The target is UDP-glucose 6-dehydrogenase from Alphaproteobacteria.

Target sequence: MGRKIVKALGGDARGKTVALLGLTFKPNTDDMRDAPSLAIVQALEDAGARIVAYDPEGMDVAAPMMPSVTMAKDAYEAAEGADVLVLVTEWDIFRALDMKRLASAMNGNALVDLRNIYPLAEVTEAGFTLARVGAAS

Starting minibinder: GNFEFMRELFEEFERDGDFERFAERFYEELSERYVGEAFERAMRVFEELLEEYRRYGAEYDAREYAYEYALTIIAIFMTLELLEELNQ

The two are predicted to dock like this:
């Protein structure tokens, strides 16, 4: 067992924009109960980040629960000017996004894929730096 | 990469089904790796989700809930780390 390294995390994301793709608990529902997006939004806004989100079905239910979040009309609008893009809910339409167009819209190039739906080679070719859960690469 | 320990925690949880022990172990692993204001914010999220599980636990698939819970915390940390790097 290797030695663990303590990492200090800053709590200041002022001036940064995060794009969220997916808000609902699962795809094919508008159910926001226990949705990870609620906690993610709260923590990132507490750090000062501006959030823009898109979800195919859940935005009307979610909007009053996260009033400072801007709701976009599609994934590309959500990504415009974003410093980081986070894939939260694995809706099928997100699997077919034009990754080069998405990356071109962003201010940054970081993609956080919580659901491991994006192949590393594809997103790297589009210009993203991919962060994903449980993978070494 | 920073979250490779999650495999062992999920395997333990699958064996005994003890969500509270899973949550304690997850917190312990993160506290050995992280400190600071963002960590404290994420741990408040942790406490809120644990309280909800205690209140409604019989209605949940405990394995799916534990996984979503851990992913929520990881999403917060990964995103904040990336945003911090962009401040340079």
């Amino acid at each position: 067992m290797g030695r663990k390294i303590v990492k200090a995390l800053g709590g200041d994301a002022r001036g940064k924009t995060v794009a969220l793709l997916g808000l609902t608990f699962k795809p094919n529902t508008d159910d926001m109960r226990d949705a990870p997006s609620l906690a993610i939004v709260q923590a990132l806004e507490d750090a000062g980040a501006r959030i823009v989100a898109y979800d195919p079905e859940g935005m009307d239910v979610a909007a009053p629960m996260m009033p400072s979040v801007t709701m976009a009309k599609d994934a590309y609008e959500a990504a415009e000017g974003a410093d980081v893009l986070v894939l939260v809910t694995e809706w099928d339409i997100f699997r077919a996004l034009d990754m080069k167009r998405l990356a071109s819209a962003m201010n940054g190039n970081a993609l956080v894929d919580l659901r491991n739906i994006y192949p590393l080679a594809e997103v790297t070719e589009a210009g993203f730096t991919l962060a994903r859960v449980g993978a070494a690469s | 990469g920073n979250f490779e320990f999650m495999r062992e925690l999920f395997e333990e949880f699958e064996r005994d089904g003890d969500f509270e022990r899973f949550a304690e172990r997850f917190y312990e692993e993160l506290s050995e790796r992280y400190v600071g204001e963002a960590f404290e914010r994420a741990m408040r999220v942790f406490e809120e989700l644990l309280e909800e599980y205690r209140r409604y636990g019989a209605e949940y698939d405990a394995r799916e809930y534990a996984y979503e819970y851990a992913l929520t915390i990881i999403a917060i940390f990964m995103t904040l780390e990336l945003l911090e790097e962009l401040n340079q």

All structures and binding changes described here are computed predictions, not laboratory measurements.

The first candidate combines three binder mutations: Arg33 to Met, Glu81 to Asp and Leu83 to Phe. Together they are predicted to render the binder less potent than the starting design, which remains the incumbent. Originally, Arg33 makes a backbone hydrogen bond with target Lys7, Glu81 rests against target Leu9, and Leu83 nestles among target Ala13, Lys16, Val18 and Val84. The candidate cannot be placed reliably on the target, and no single mutation can be blamed.

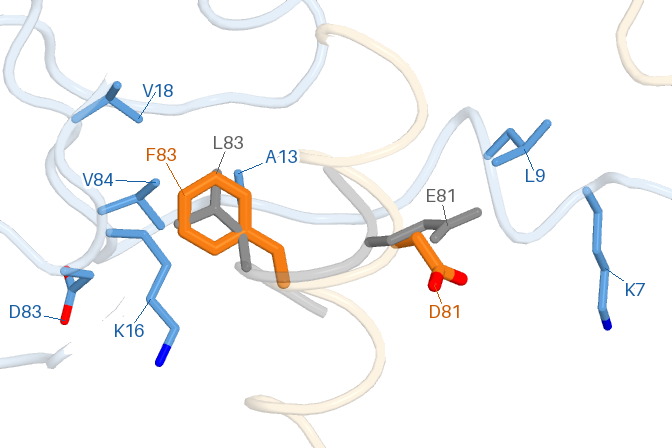
Leu83 to Phe and Glu81 to Asp near target Lys7, Leu9, Val18 and Val84, with old side chains gray, new ones orange and target residues blue. In every panel, a dashed line is a polar contact in that particular model; only those that persist from model to model count as bonds in the text.

After Leu83 to Arg alone, the binder is expected to bind far more loosely. This helix 4 leucine occupies a largely nonpolar patch, and with arginine no dependable binding arrangement emerges. A charged group is probably hard to accommodate beside target Val18 and Val84.

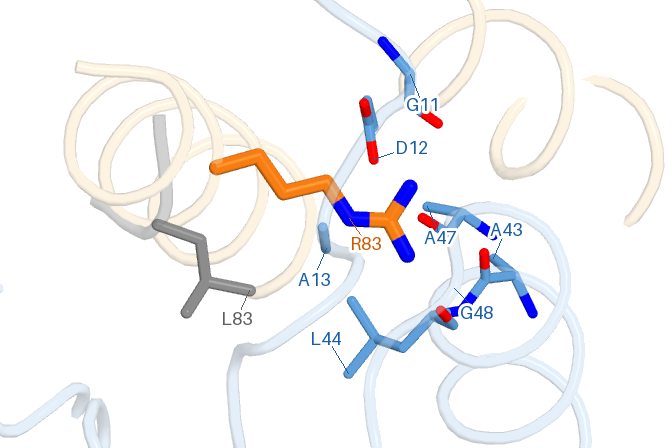
Leu83 to Arg, with the candidate laid onto the earlier pose, near target Asp12, Ala13, Leu44 and Ala47.

The combination of Leu50 to Val, Thr72 to Ala and Leu86 to Met is predicted to be favorable for binding. Position 50, in helix 3, has no lasting target contact either way. In helix 4, Ala72 keeps threonine's contact with target Pro36 but drops Ile40, Met86 lies against target Asp83 as leucine did, and Glu84 newly reaches target Leu9. A smaller residue at 72 may help the helix settle, though the credit cannot be divided. All three mutations enter the incumbent.

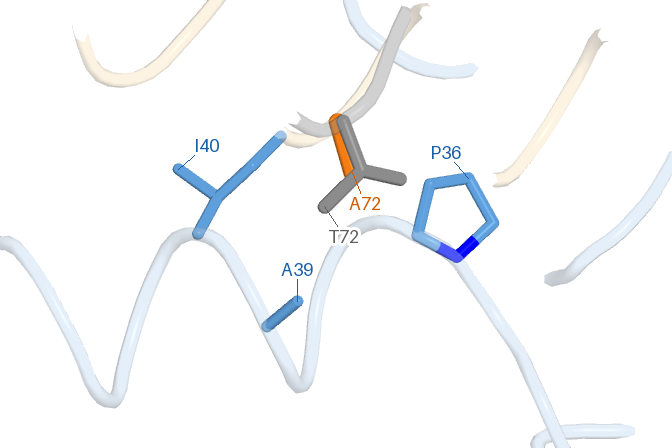
Thr72 to Ala beside target Pro36, Ala39 and Ile40.

The bottom line on Glu68 to Tyr is that predicted binding is essentially unaffected. In helix 4, the glutamate touches target Phe25 and forms a salt bridge with target Arg115, whereas tyrosine lies against both. Aromatic packing may roughly repay the lost charge pair. The incumbent keeps Glu68.

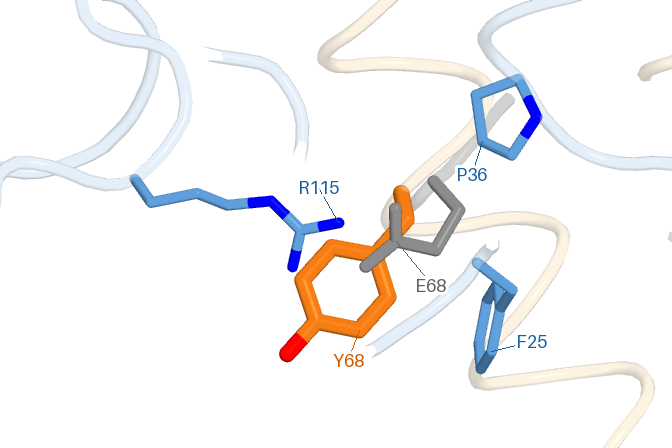
Glu68 to Tyr beside target Phe25, Pro36 and Arg115.

With Met6 to Glu, modelled binding goes up. This helix 1 methionine has no persistent target contact, and glutamate only grazes target Val133, but the binder shifts. Its Phe3 gains target Ala131, and its Glu11 and Glu14 gain target Gly134, while its residues 33 to 35 release target Lys7. The benefit therefore seems indirect. Glu6 is carried forward.

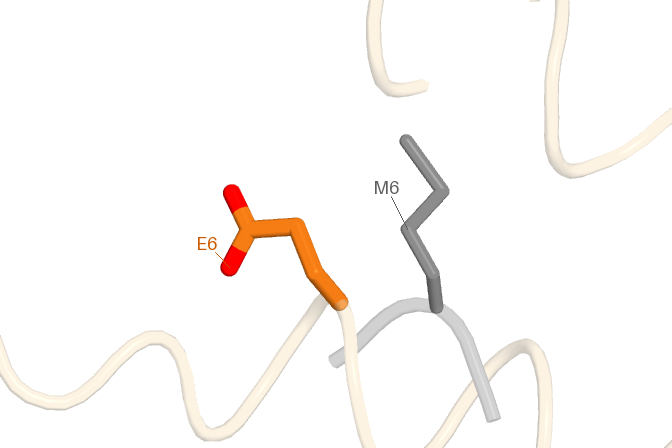
Met6 to Glu, with no target residue close enough to be drawn.

Met78 to Asp is predicted to render the binder far less potent than the incumbent. From helix 4, methionine covers target Val112, Ala131 and Val133. Aspartate holds none of these, and the binder moves, losing contacts near its N-terminus too. A short, charged side chain appears poorly suited to this hydrophobic surface.

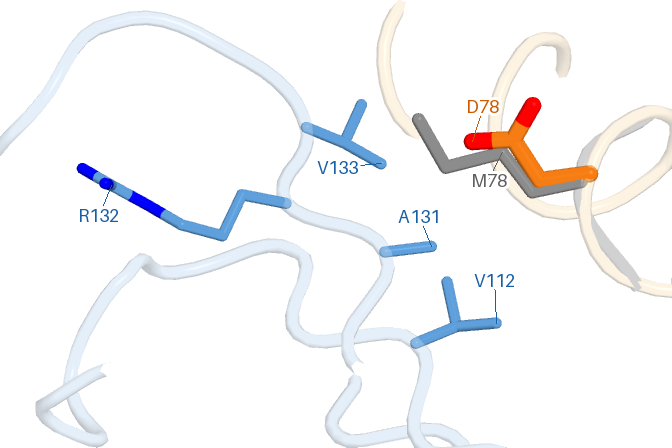
Met78 to Asp near target Val112, Ala131, Arg132 and Val133.

After Met78 to Gln, the binder is expected to bind more loosely. Glutamine is neutral and about as long as methionine, yet it only brushes the same target residues and Arg132. Taken with the aspartate result, this suggests that the position needs nonpolar character as well as reach.

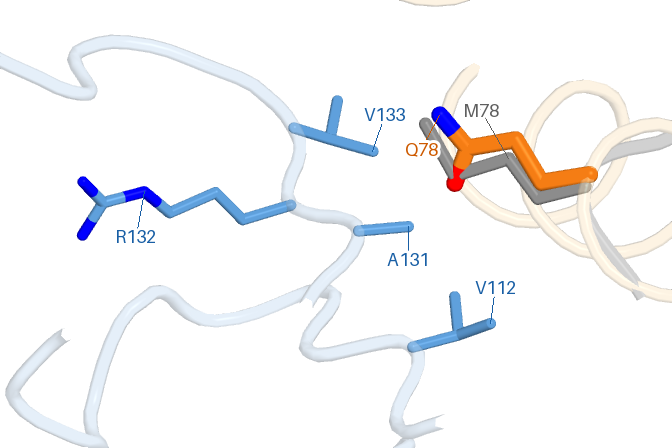
Met78 to Gln near target Val112, Ala131, Arg132 and Val133.

Glu32 to Arg is computed to be about neutral for binding. In helix 2, glutamate skims target Arg3, and arginine skims target Lys4. Charge reversal beside basic residues can be costly, but these contacts are probably too marginal to matter. Glu32 stays.

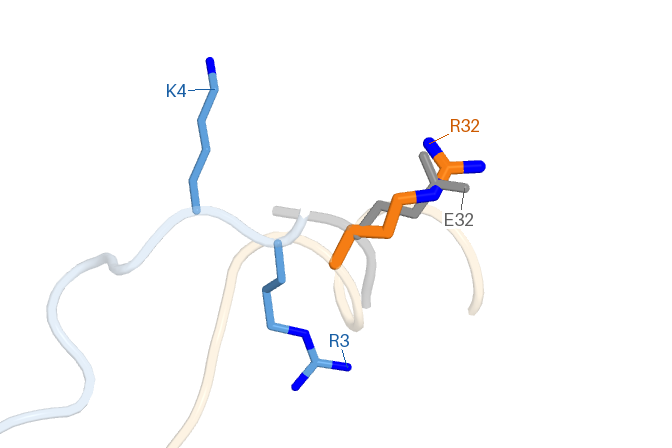
Glu32 to Arg near target Arg3 and Lys4.

For Arg7 to Glu, the bottom line is poorer predicted binding. This helix 1 position trades contact with target Arg132 for Gly134, which binder Glu11 and Glu14 no longer touch. Another negative charge may unsettle an already acidic helix, though the contacts alone do not establish a cause.

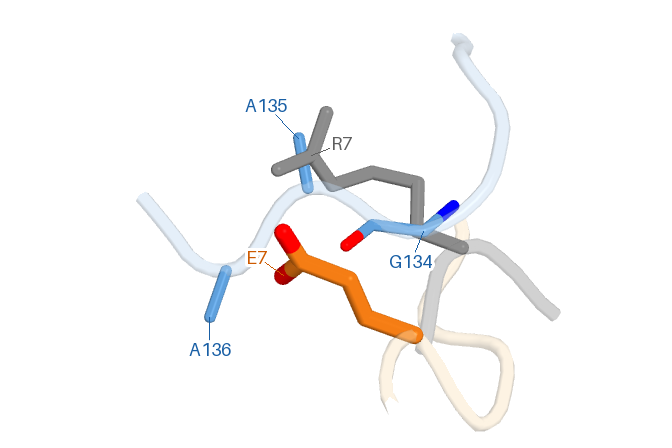
Arg7 to Glu, with the old binder laid onto the new pose, near target Gly134, Ala135 and Ala136.

With Ala75 to Glu, predicted binding goes down. The helix 4 alanine sits against target Ile40 and Leu114, while glutamate extends among target Val86, Val112 and Leu114. These side chains offer no hydrogen bonds, so burying a carboxylate among them probably costs more than the extra reach returns.

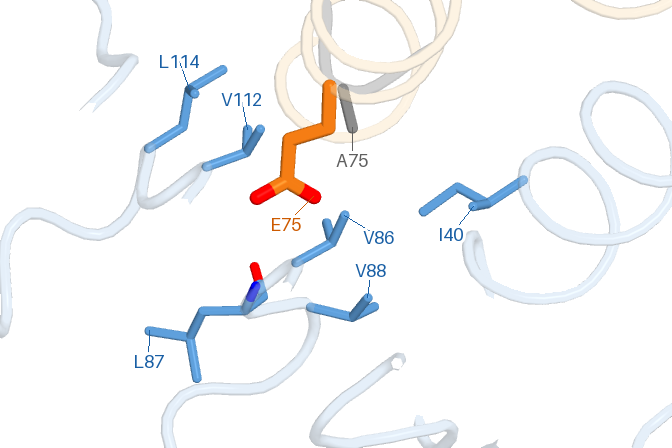
Ala75 to Glu among target Ile40, Val86, Val112 and Leu114.

Phe3 to Trp, Arg41 to Thr and Ala72 to Leu together are predicted to make the binder far less potent than the incumbent. Loop position 3 loses target Ala131, and position 41 in helix 3 loses its salt bridge with target Asp46. Leu72 adds target Val88 to Pro36 and Ile40, both of which alanine touches in the incumbent's current pose. Lost contacts, crowding or both could be responsible.

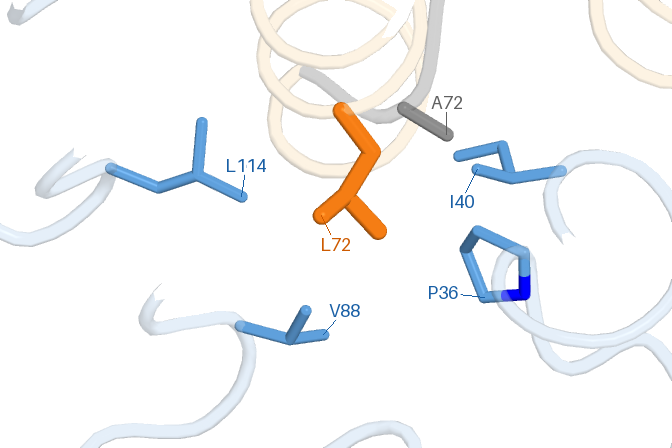
Ala72 to Leu beside target Pro36, Ile40, Val88 and Leu114.

After Ala72 to Trp alone, the binder is expected to bind far more loosely. Tryptophan retains target Pro36 and Ile40 and adds Ser37 and Val88, so touching more of the target is no guarantee of a better fit. Helix 4 probably lies too close to the target here for a bulky residue, a reading consistent with the candidates carrying alanine and leucine.

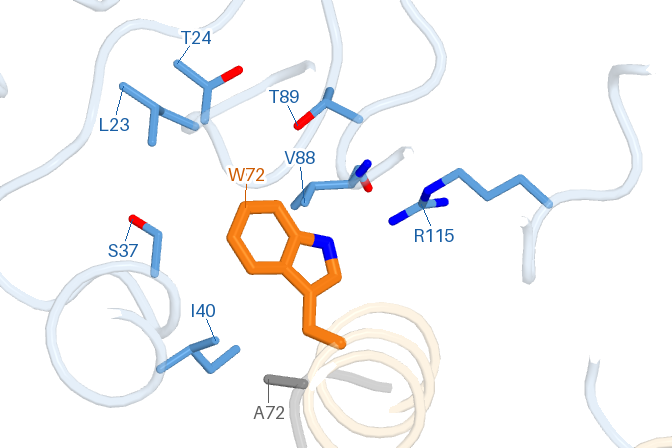
Ala72 to Trp near target Ser37, Ile40, Val88 and Arg115.

The set of Tyr34 to Trp, Val35 to Leu and Tyr69 to Ile is predicted to be strongly unfavorable for binding. In the incumbent, loop residues Tyr34 and Val35 meet target Leu9 and Val6 respectively, and Tyr69 in helix 4 lies over target Pro36 and Ala39. None of the replacements maintains a contact, and the binder changes position. All are hydrophobic, which suggests that shape matters, but their effects cannot be separated.

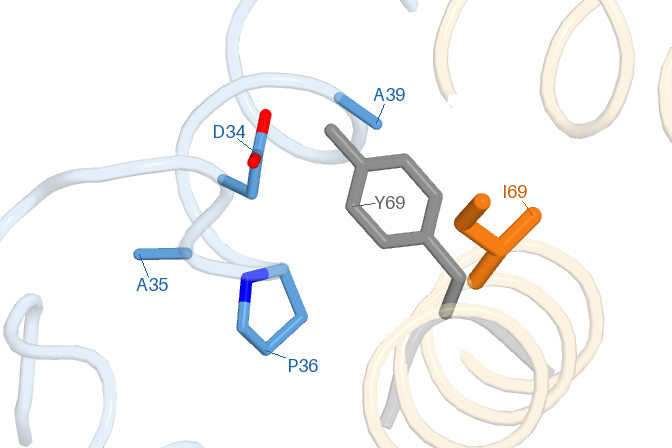
Tyr69 to Ile near target Asp34, Pro36 and Ala39.

Ile76 to Leu comes down to poorer predicted binding. The helix 4 isoleucine fits against target Ile40 and Ala43, and leucine keeps both while adding Leu44. Elsewhere, the binder regains contacts with target Lys7 and gives up others with target Ala131 and Gly134. The contacts give no clear explanation, though isoleucine's branching may fit the target helix better.

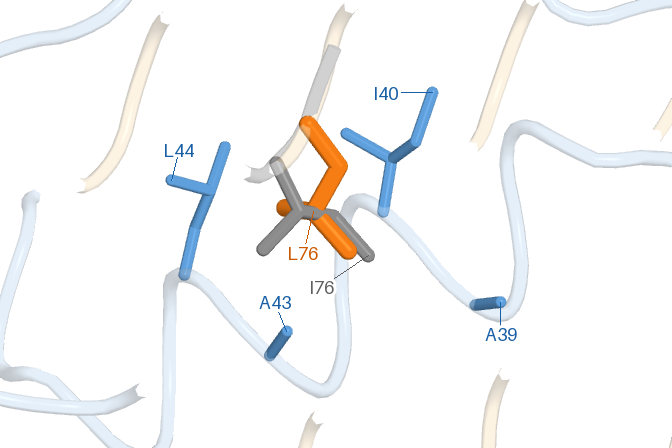
Ile76 to Leu beside target Ala39, Ile40, Ala43 and Leu44.

With Ala62 to Glu, modelled binding goes up sharply. Neither residue at this helix 4 position stays in contact with the target. Binder residues 33 to 35 recover target Lys7, while binder Glu11 and Glu14 leave target Gly134. Much the same exchange occurs in candidates that fare worse, so it does not explain the gain. Glu62 joins the incumbent.

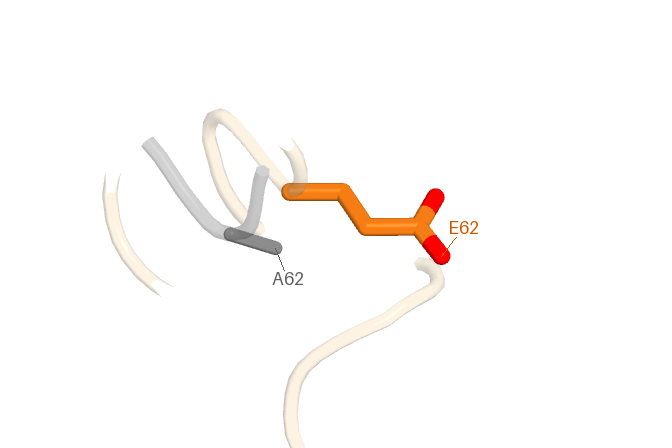
Ala62 to Glu, with no target residue near enough to be shown.

Arg33 to His is predicted to render the binder far less potent than the incumbent. At the end of helix 2, arginine makes its backbone hydrogen bond with target Lys7 despite the nearby positive charge of target Arg3. Histidine only skirts target Lys4 through Lys7. Binder Tyr34 also loses target Leu9, and binder Arg41 loses target Asp46. Arginine may support the local backbone geometry, which would also fit the result of the earlier candidate containing Met33.

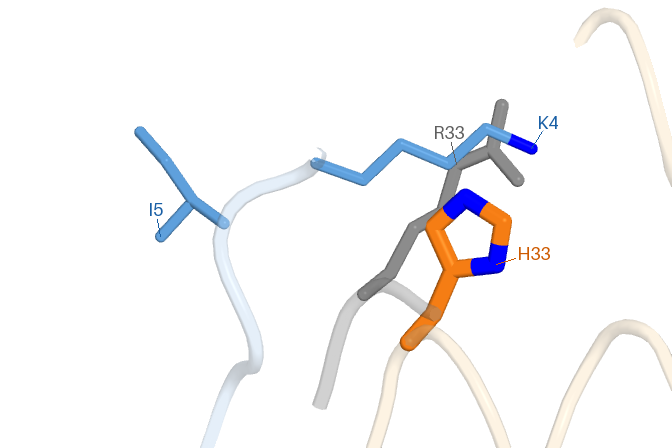
Arg33 to His, with the old binder laid onto the new pose, near target Lys4 and Ile5.

The best design overall carries Met6 to Glu, Leu50 to Val, Ala62 to Glu, Thr72 to Ala and Leu86 to Met. Its interface is modelled with confidence, and it is predicted to bind far better than the starting design.

Final sequence: GNFEFERELFEEFERDGDFERFAERFYEELSERYVGEAFERAMRVFEELVEEYRRYGAEYDEREYAYEYALAIIAIFMTLELLEEMNQ

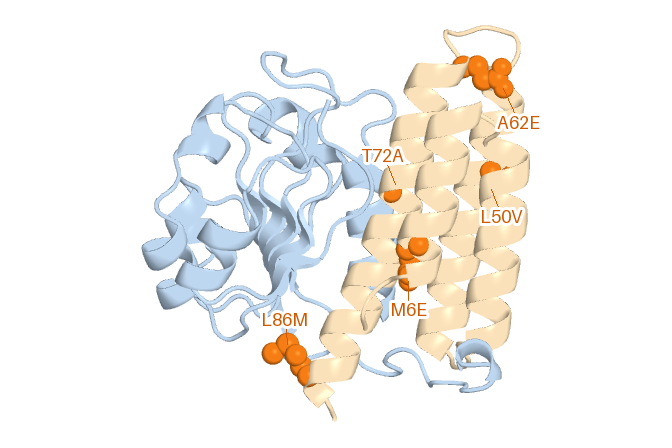
The whole final complex, with the target pale blue, the binder pale orange and side chains that differ from the start as orange spheres.

Against this target, the predictions favor a binder whose helix 4 presents a closely fitted nonpolar face. That means alanine at 72 and 75 near target Pro36, Ile40 and Leu114, isoleucine at 76 against target Ile40 and Ala43, methionine at 78 beside target Ala131, and leucine at 83 against target Val18 and Val84. Binder Glu64 and Glu68 pair with target Lys26 and Arg115, although tyrosine serves about as well at 68.

The predictions also favor keeping binder Arg33, Tyr34 and Val35, which line up along target Val6 to Leu9 through backbone hydrogen bonds and packing. Binder position 7 does better as arginine than as glutamate, while positions 6 and 62 benefit from glutamate with little or no direct contact. The changes to avoid in the binder are charged or polar residues at 75, 78 and 83, bulk at 72, histidine at 33, and even the conservative swap to leucine at 76.